Designing a minibinder against a GrpB family protein

The target was a GrpB family protein: MSKIPVIIVDYDPAWPGLFNTLKSSVEMSLGEVALSIEHVGSTSVPGLAAKPIIDMDVIVRAEDLGKATALLANIGYVHDGDGGIPGRERFRPPTGLPKHHLYVCAADNPELKHHLQFRDYLRAHPDAAAEYGLLKKHLAAVYGDDREGYSVAKTEFITTILSRCSYFCGALL

The starting binder had 83 residues: QIEKERREVIRKLRRQLRKAKSEEDREAIRKMIDRVKKSRAVMYAMRVVFAVARNLSDIVALIKKILEDPDYAKYLIAMFENY

Predicted starting complex, target first:
């Protein structure tokens, strides 16, 4: 089976609107089960070149993960395991929507905290966001359809940013 | 490119092996060197380990997790996918 190449595009100012449309649909289904819904990943950072895929983190109470799963199924989302990241559940979206990844996690999930810290740092530091955008374009060209190599090659930049926010390795242990 | 990366990971592991003081830790590192030679996924996981670990103790702890649970390597590789 051929691999899908990594494609990085310039920032699209339509991305926040697409996120808000998706968020509204999820909120309508989940009601008060959704404590909040966050725009994360590179499409959440103005000016940052990214894969054109919206990343969404839905925050719920830990005891509501099952209820959230059932409600999301009613609007066509299919639970797709945790992707190897404990406490963060991945969902495959229905067809016909803007391309996105949807995750559900508890408010105290360390991966949520890291996503928000990374996002917020880049939002506040346009030079770092521009550097990351250029790095991603370069790595996409070097790694091509080696998506794991691409993802791994970003790690040094990501951990450098997160270490400026202090504390990263402890969450892995 | 991939073989150059693999050689660099093995070089870093050999440096850690020289620093390790307990035989348990040295054995874990030796097992990891063998795994890196045989698996691209494990090699990629070790690149993540070297990027996130602060010291030898972190490196050994993460090596032991990878050795104990084959899916932990996949977790490390995927961990930064959505950043």
């Amino acid at each position: 089976m051929s691999k899908i190449p990594v494609i990085i595009v310039d920032y699209d100012p339509a991305w926040p609107g697409l996120f808000n449309t998706l968020k509204s649909s999820v909120e309508m289904s989940l009601g008060e089960v959704a404590l909040s819904i966050e725009h994360v990943g590179s499409t959440s950072v103005p000016g940052l070149a990214a894969k054109p895929i919206i990343d969404m983190d839905v925050i719920v109470r830990a005891e509501d993960l099952g209820k959230a799963t059932a409600l999301l199924a009613n609007i066509g989302y299919v639970h797709d395991g945790d992707g190897g990241i404990p406490g963060r559940e991945r969902f495959r979206p229905p067809t016909g929507l803007p391309k996105h990844h949807l995750y559900v996690c508890a408010a105290d999930n360390p991966e949520l905290k890291h996503h928000l810290q990374f996002r917020d740092y880049l939002r506040a530091h346009p030079d770092a966001a521009a550097e990351y955008g250029l790095l991603k374009k370069h790595l996409a060209a070097v790694y091509g359809d080696d998506r794991e190599g691409y993802s791994v090659a970003k790690t040094e930049f990501i951990t450098t940013i997160l270490s400026r926010c202090s504390y990263f390795c402890g969450a892995l242990l | 490119q991939i073989e150059k990366e693999r050689r660099e990971v093995i070089r870093k592991l050999r440096r850690q092996l020289r620093k390790a003081k307990s035989e348990e830790d040295r054995e874990a590192i030796r097992k990891m060197i063998d795994r890196v030679k045989k698996s691209r996924a494990v090699m990629y996981a070790m690149r993540v380990v070297f990027a996130v670990a602060r010291n030898l103790s972190d490196i050994v702890a993460l090596i032991k997790k990878i050795l104990e649970d084959p899916d932990y390597a996949k977790y490390l590789i995927a961990m930064f996918e959505n950043y």

The binder's helix 3 lay along the target's Glu148 to Thr159, helix 4 met the target's C-terminal end, and helix 5 and the tail reached toward target Tyr103, His114 and His115. Every structure and binding change here was computed, not measured. Each trial built on the current lead, initially the starting design.

Trial 1, Gln1→Ala with Ala53→Ser, was predicted to match the current lead. Both were peripheral loop positions: alanine gave up a faint contact with target Tyr143, and serine, like its predecessor, only grazed target Cys169.

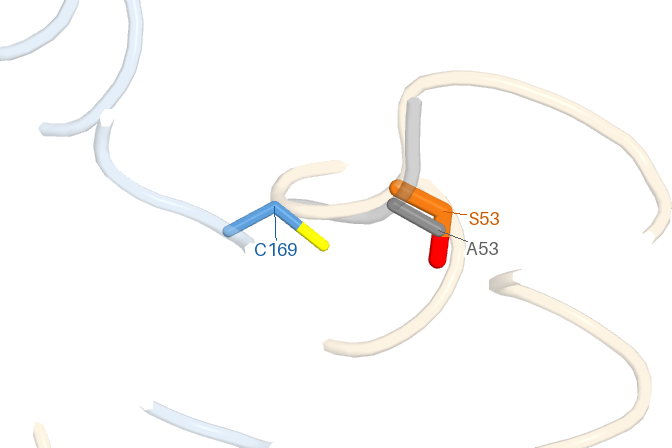
Ala53→Ser beside target Cys169, with the old side chain gray, the new one orange and the target blue. Dashes in these pictures mark polar contacts in a single prediction; a bond that most other predictions lack is treated as absent in the text.

In trial 2, Glu5→Phe with Asn82→His appeared to compromise predicted binding. In helix 1, phenylalanine replaced a hydrogen bond to target Tyr143 with packing. In the tail, histidine kept the bond to target Tyr103 and added one to target His101. Binder Ala51 lost its backbone bond to target Thr159, but neither change could be blamed alone.

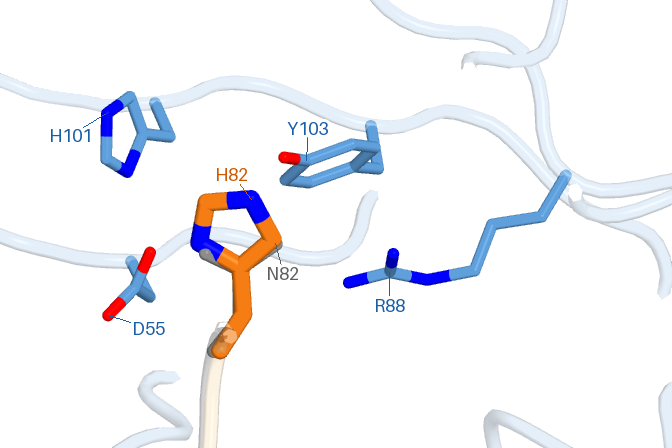
Asn82→His among target Asp55, Arg88, His101 and Tyr103.

Trial 3, Arg47→Met with Leu76→Met, left modelled binding neither stronger nor weaker. Met47, in helix 3, lost the hydrogen bond to target Tyr143 but still touched target Val152, while Met76, in helix 5, stayed against target Leu172. That hydrogen bond seemed dispensable.

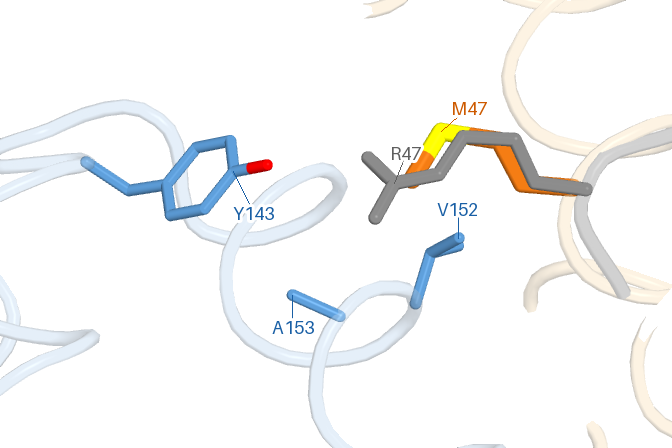
Arg47→Met near target Tyr143, Val152 and Ala153.

Trial 4 combined Val48→Ile and Tyr75→Trp, and the prediction placed it far below the current lead. Isoleucine, in helix 3, reached target Thr155 as well as Val152. In helix 5, tyrosine had rested on the target's Gly84, Ile85 and Pro86 loop; tryptophan left it for target Glu111 and His114. Perhaps the larger ring fitted that loop poorly.

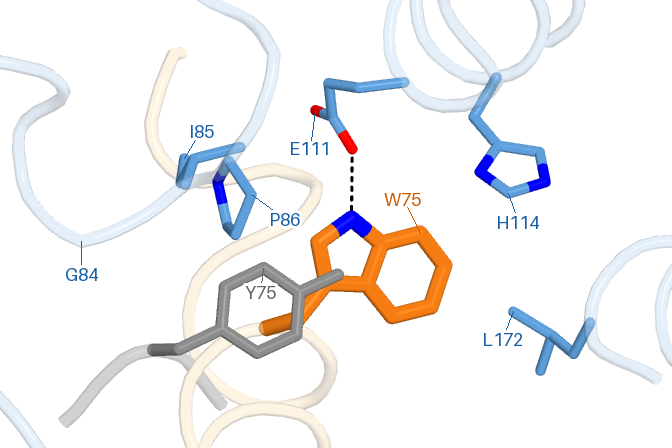
Tyr75→Trp with target Gly84, Ile85, Pro86, Glu111, His114 and Leu172.

Trial 5 brought Arg40→Ile, Ala61→Gly and Asn82→Asp: a large predicted impairment. Helix 3 lost its salt bridge to target Asp146, and helix 4 a contact with target Leu173. Aspartate paired with target Arg88 but also sat close to target Asp55, where like charges may have repelled.

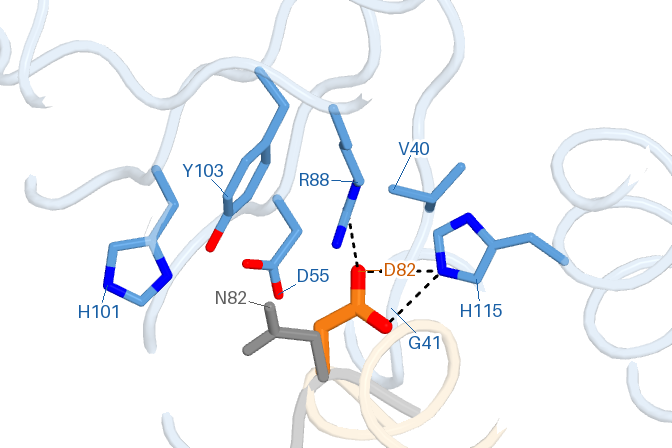
Asn82→Asp among target Gly41, Asp55, Arg88, Tyr103 and His115.

Trial 6, with Val48→Ile, Arg54→Tyr and Ala61→Trp, was computed to be worse than the current lead. Isoleucine again added target Thr155, loop residue 54 shifted from target Cys169 to Tyr167, and tryptophan stayed on target Leu173. Binder Tyr44 lost its packing against target Asp146, so the added bulk may have unsettled the fit.

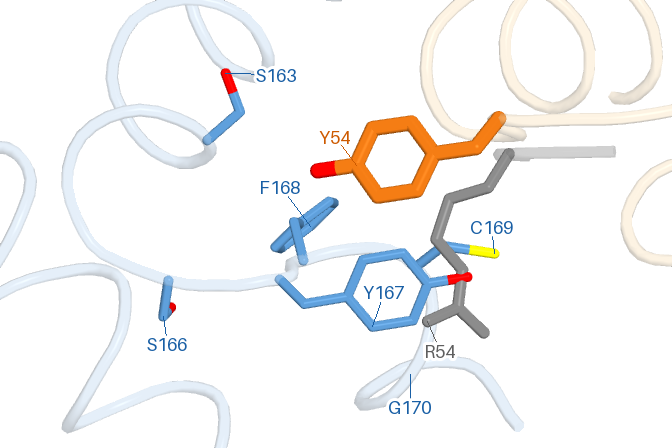
Arg54→Tyr near target Tyr167, Phe168 and Cys169.

In trial 7, Arg47→Lys, Asp71→Gly and Ala78→Lys appeared to boost predicted binding, and all three were carried forward. Lys47 kept arginine's contacts with target Tyr143 and Val152, while neither new helix 5 residue held on to the target. The contacts did not explain the gain.

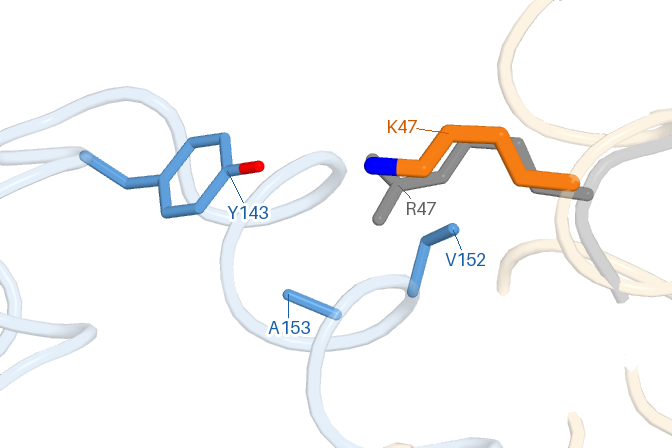
Arg47→Lys near target Tyr143, Val152 and Ala153.

Trial 8, Tyr44→Arg with Phe80→Trp, rendered the binder no more or less potent in the model. In helix 3, arginine swapped tyrosine's hydrogen bond for salt bridges to target Asp146 and Glu148, keeping much of the packing. In helix 5, tryptophan stayed on target Ile158 but shifted toward target His114, His115 and Phe118. Hydrogen bonds to target Tyr143 disappeared, so gains and losses may have cancelled.

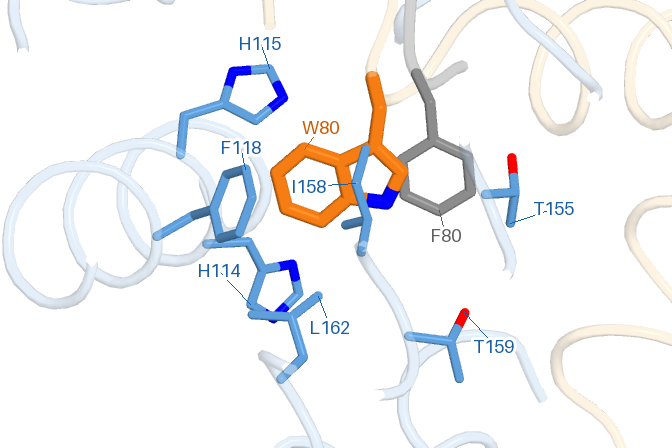
Phe80→Trp among target His114, His115, Phe118, Thr155, Ile158, Thr159 and Leu162.

For trial 9, the prediction put Tyr72→Phe with Met79→Gln level with the current lead. Without its hydroxyl, residue 72 lost a hydrogen bond to the backbone of target Leu172; glutamine still touched that leucine but left target Phe168. These helix 5 contacts apparently mattered little.

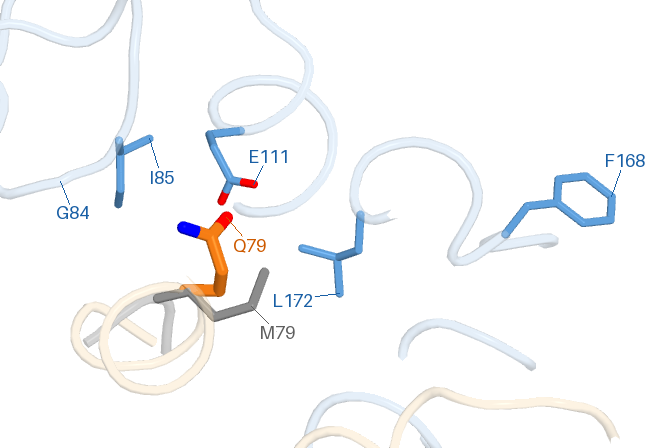
Met79→Gln near target Glu111, Phe168 and Leu172.

Trial 10 brought Tyr44→Lys and Val52→Met: a probable wash, as computed. Lysine traded much of the ring's packing for salt bridges to target Asp146 and Glu148, suggesting that charge could compensate on this acidic patch. Methionine, in helix 3, reached beyond target Leu172 to Thr159 and Phe168.

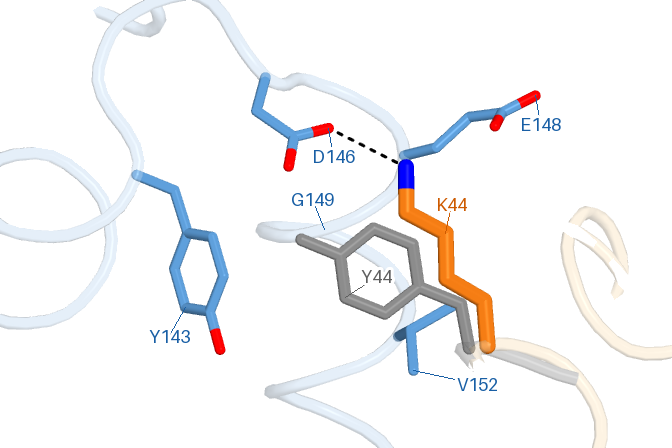
Tyr44→Lys facing target Asp146, Glu148, Gly149 and Val152.

Trial 11, Ala53→Ile with Asn82→Asp, was predicted to be far worse than the current lead. Isoleucine firmed up the contact with target Cys169. Aspartate kept the bond to target Tyr103 and paired with target Arg88, but again approached target Asp55. With different companions and another steep fall, it became the likely culprit.

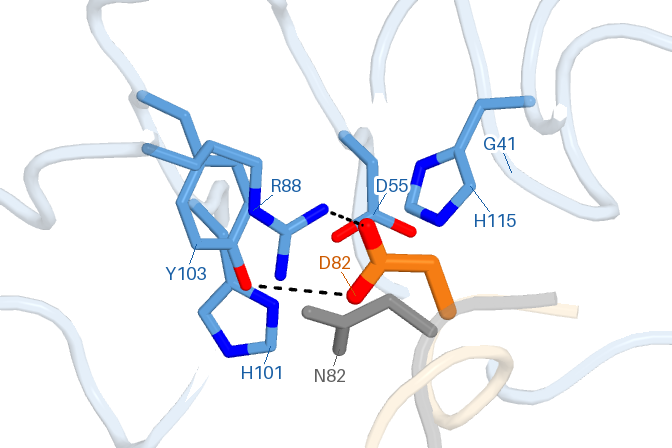
Asn82→Asp beside target Asp55, Arg88 and Tyr103.

In trial 12, Val52→Glu with Met79→Leu appeared neutral for predicted binding. Both stayed on target Leu172, with glutamate adding target Thr159 and leucine losing target Phe168. Each position had now seemed to tolerate both polar and nonpolar side chains.

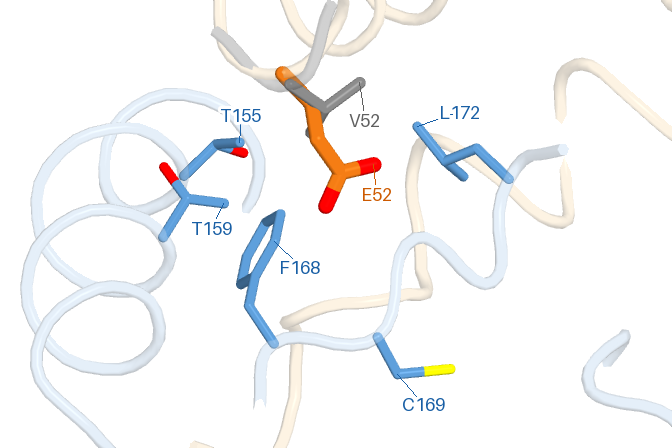
Val52→Glu near target Thr159, Phe168 and Leu172.

Trial 13, Tyr44→Thr with Leu62→Phe, made the binder less potent in the model. Phenylalanine, in helix 4, spread from target Leu173 to Cys169 and Leu172. Threonine retained only target Val152. Short and uncharged, it probably could not replace tyrosine on the acidic patch as arginine and lysine had.

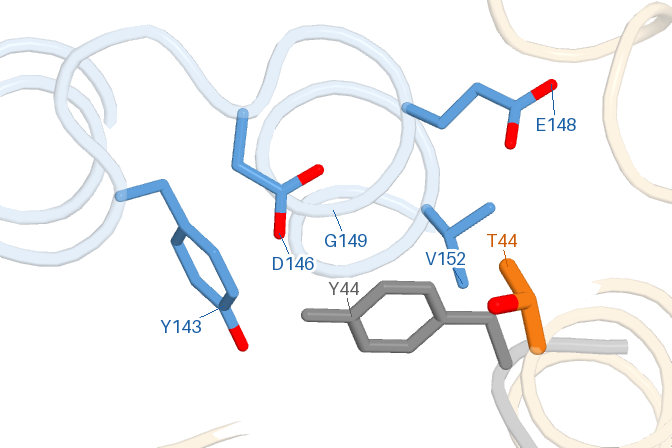
Tyr44→Thr facing target Asp146, Glu148, Gly149 and Val152.

Trial 14 combined Ala51→Leu, Arg54→Gly and Leu62→Ile, and the calculation placed it far below the current lead. Leu51, in helix 3, kept target Thr155 and Glu156, Ile62 kept target Leu173, and glycine lost only a faint touch on target Cys169. Binder Phe80, however, came off target Thr155. Leucine may have wedged the helices apart, or glycine loosened the loop.

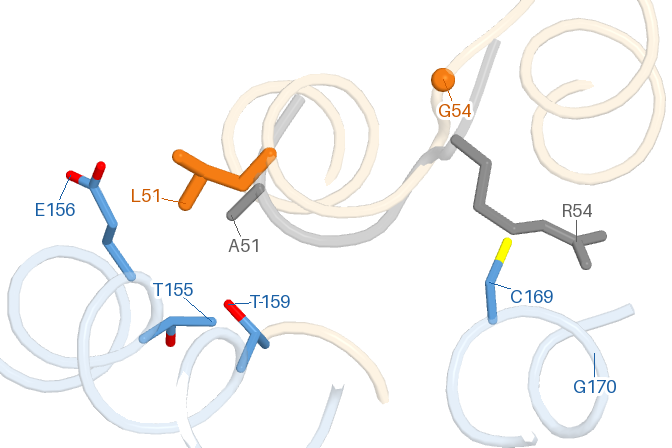
Ala51→Leu and Arg54→Gly near target Thr155, Glu156, Thr159 and Cys169.

Trial 15 brought Met32→Ala, Asp58→Glu and Gly71→Asp: a predicted draw. In helix 4, the longer glutamate turned marginal contacts into packing on target Cys169 and a hydrogen bond to target Tyr167. Residue 32, in helix 2, and residue 71 remained off the interface. Restoring Asp71 without evident cost suggested that glycine was not essential there.

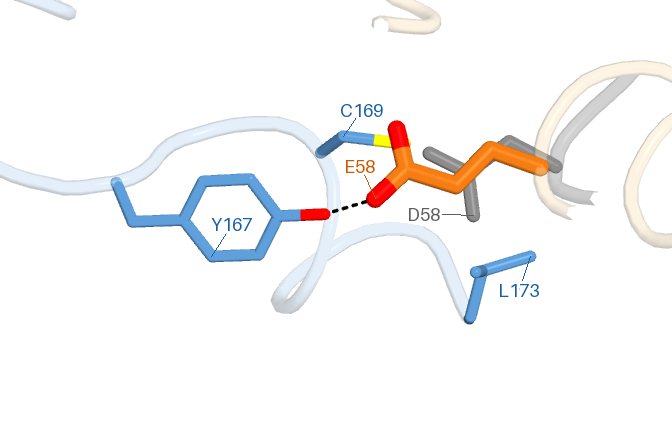
Asp58→Glu near target Tyr167, Cys169 and Leu173.

Trial 16, Ala41→Arg with Asn82→Thr, was predicted to bind better, and became the current lead. From helix 3, where alanine had made no lasting contact, arginine formed a salt bridge with target Glu148. Threonine still leaned on target Tyr103 but hydrogen-bonded instead to target Arg88 and His115, without bringing a negative charge. Either change, or both, could have helped.

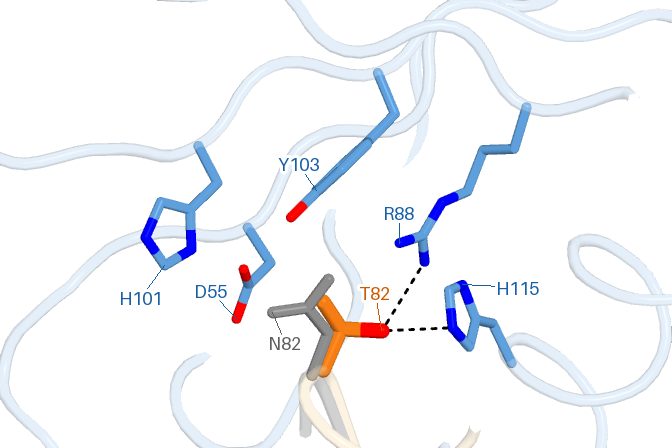
Asn82→Thr among target Asp55, Arg88, His101, Tyr103 and His115.

In trial 17, Val48→Ile with Glu68→Ala appeared to weaken predicted binding. Residue 68, in helix 4, had no stable target contact before or after, while isoleucine once more touched target Thr155 alongside Val152. Every design carrying Ile48 had fallen behind, which suggested crowding, although it was never tried alone.

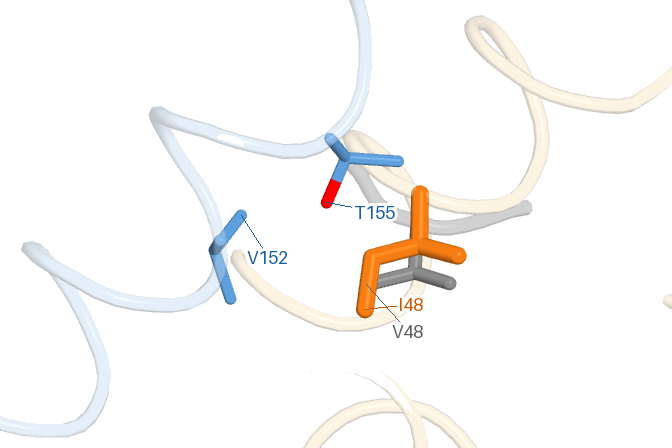
Val48→Ile against target Val152 and Thr155.

The best design therefore came from trial 16. It carried Ala41→Arg, Arg47→Lys, Asp71→Gly, Ala78→Lys and Asn82→Thr, had a confidently modelled interface, and was predicted to bind better than the start.

Its sequence was: QIEKERREVIRKLRRQLRKAKSEEDREAIRKMIDRVKKSRRVMYAMKVVFAVARNLSDIVALIKKILEDPGYAKYLIKMFETY

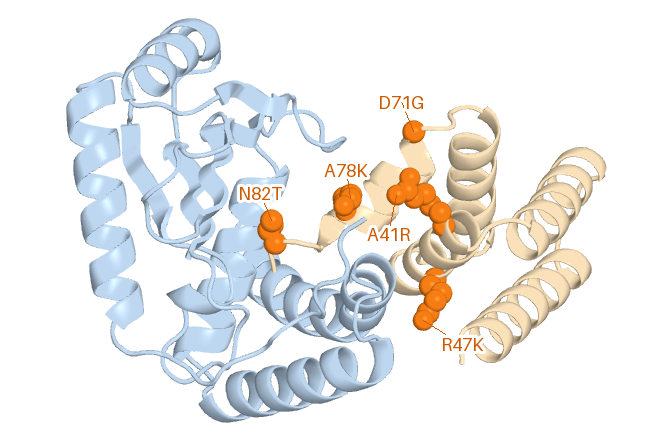
The final complex, with the target pale blue, the binder pale orange and side chains that differ from the start as orange spheres.

So what did this target want? Along helix 3, the predictions favored long or positive side chains facing target Asp146 and Glu148: arginines at binder positions 40 and 41, and tyrosine, arginine or lysine at 44. Against the target helix bearing Val152 and Thr155, they favored keeping the binder's compact Val48 and Ala51, with Lys47 alongside.

Further along, the favored binder kept Tyr75 on the target's Gly84 loop, Ile77 and aromatic Phe80 against that same target helix, and Tyr83 among target His114, His115 and Phe118, though positions 77 and 83 were never varied. A small, neutral hydrogen-bonding residue, threonine, suited position 82.

Extra contacts with the target's C-terminal end brought no evident reward. Since changes always came in groups, the cautions remained inferences, but the predictions favored avoiding aspartate at binder position 82, extra bulk at 48 and 51, tryptophan at 75 and a short side chain at 44.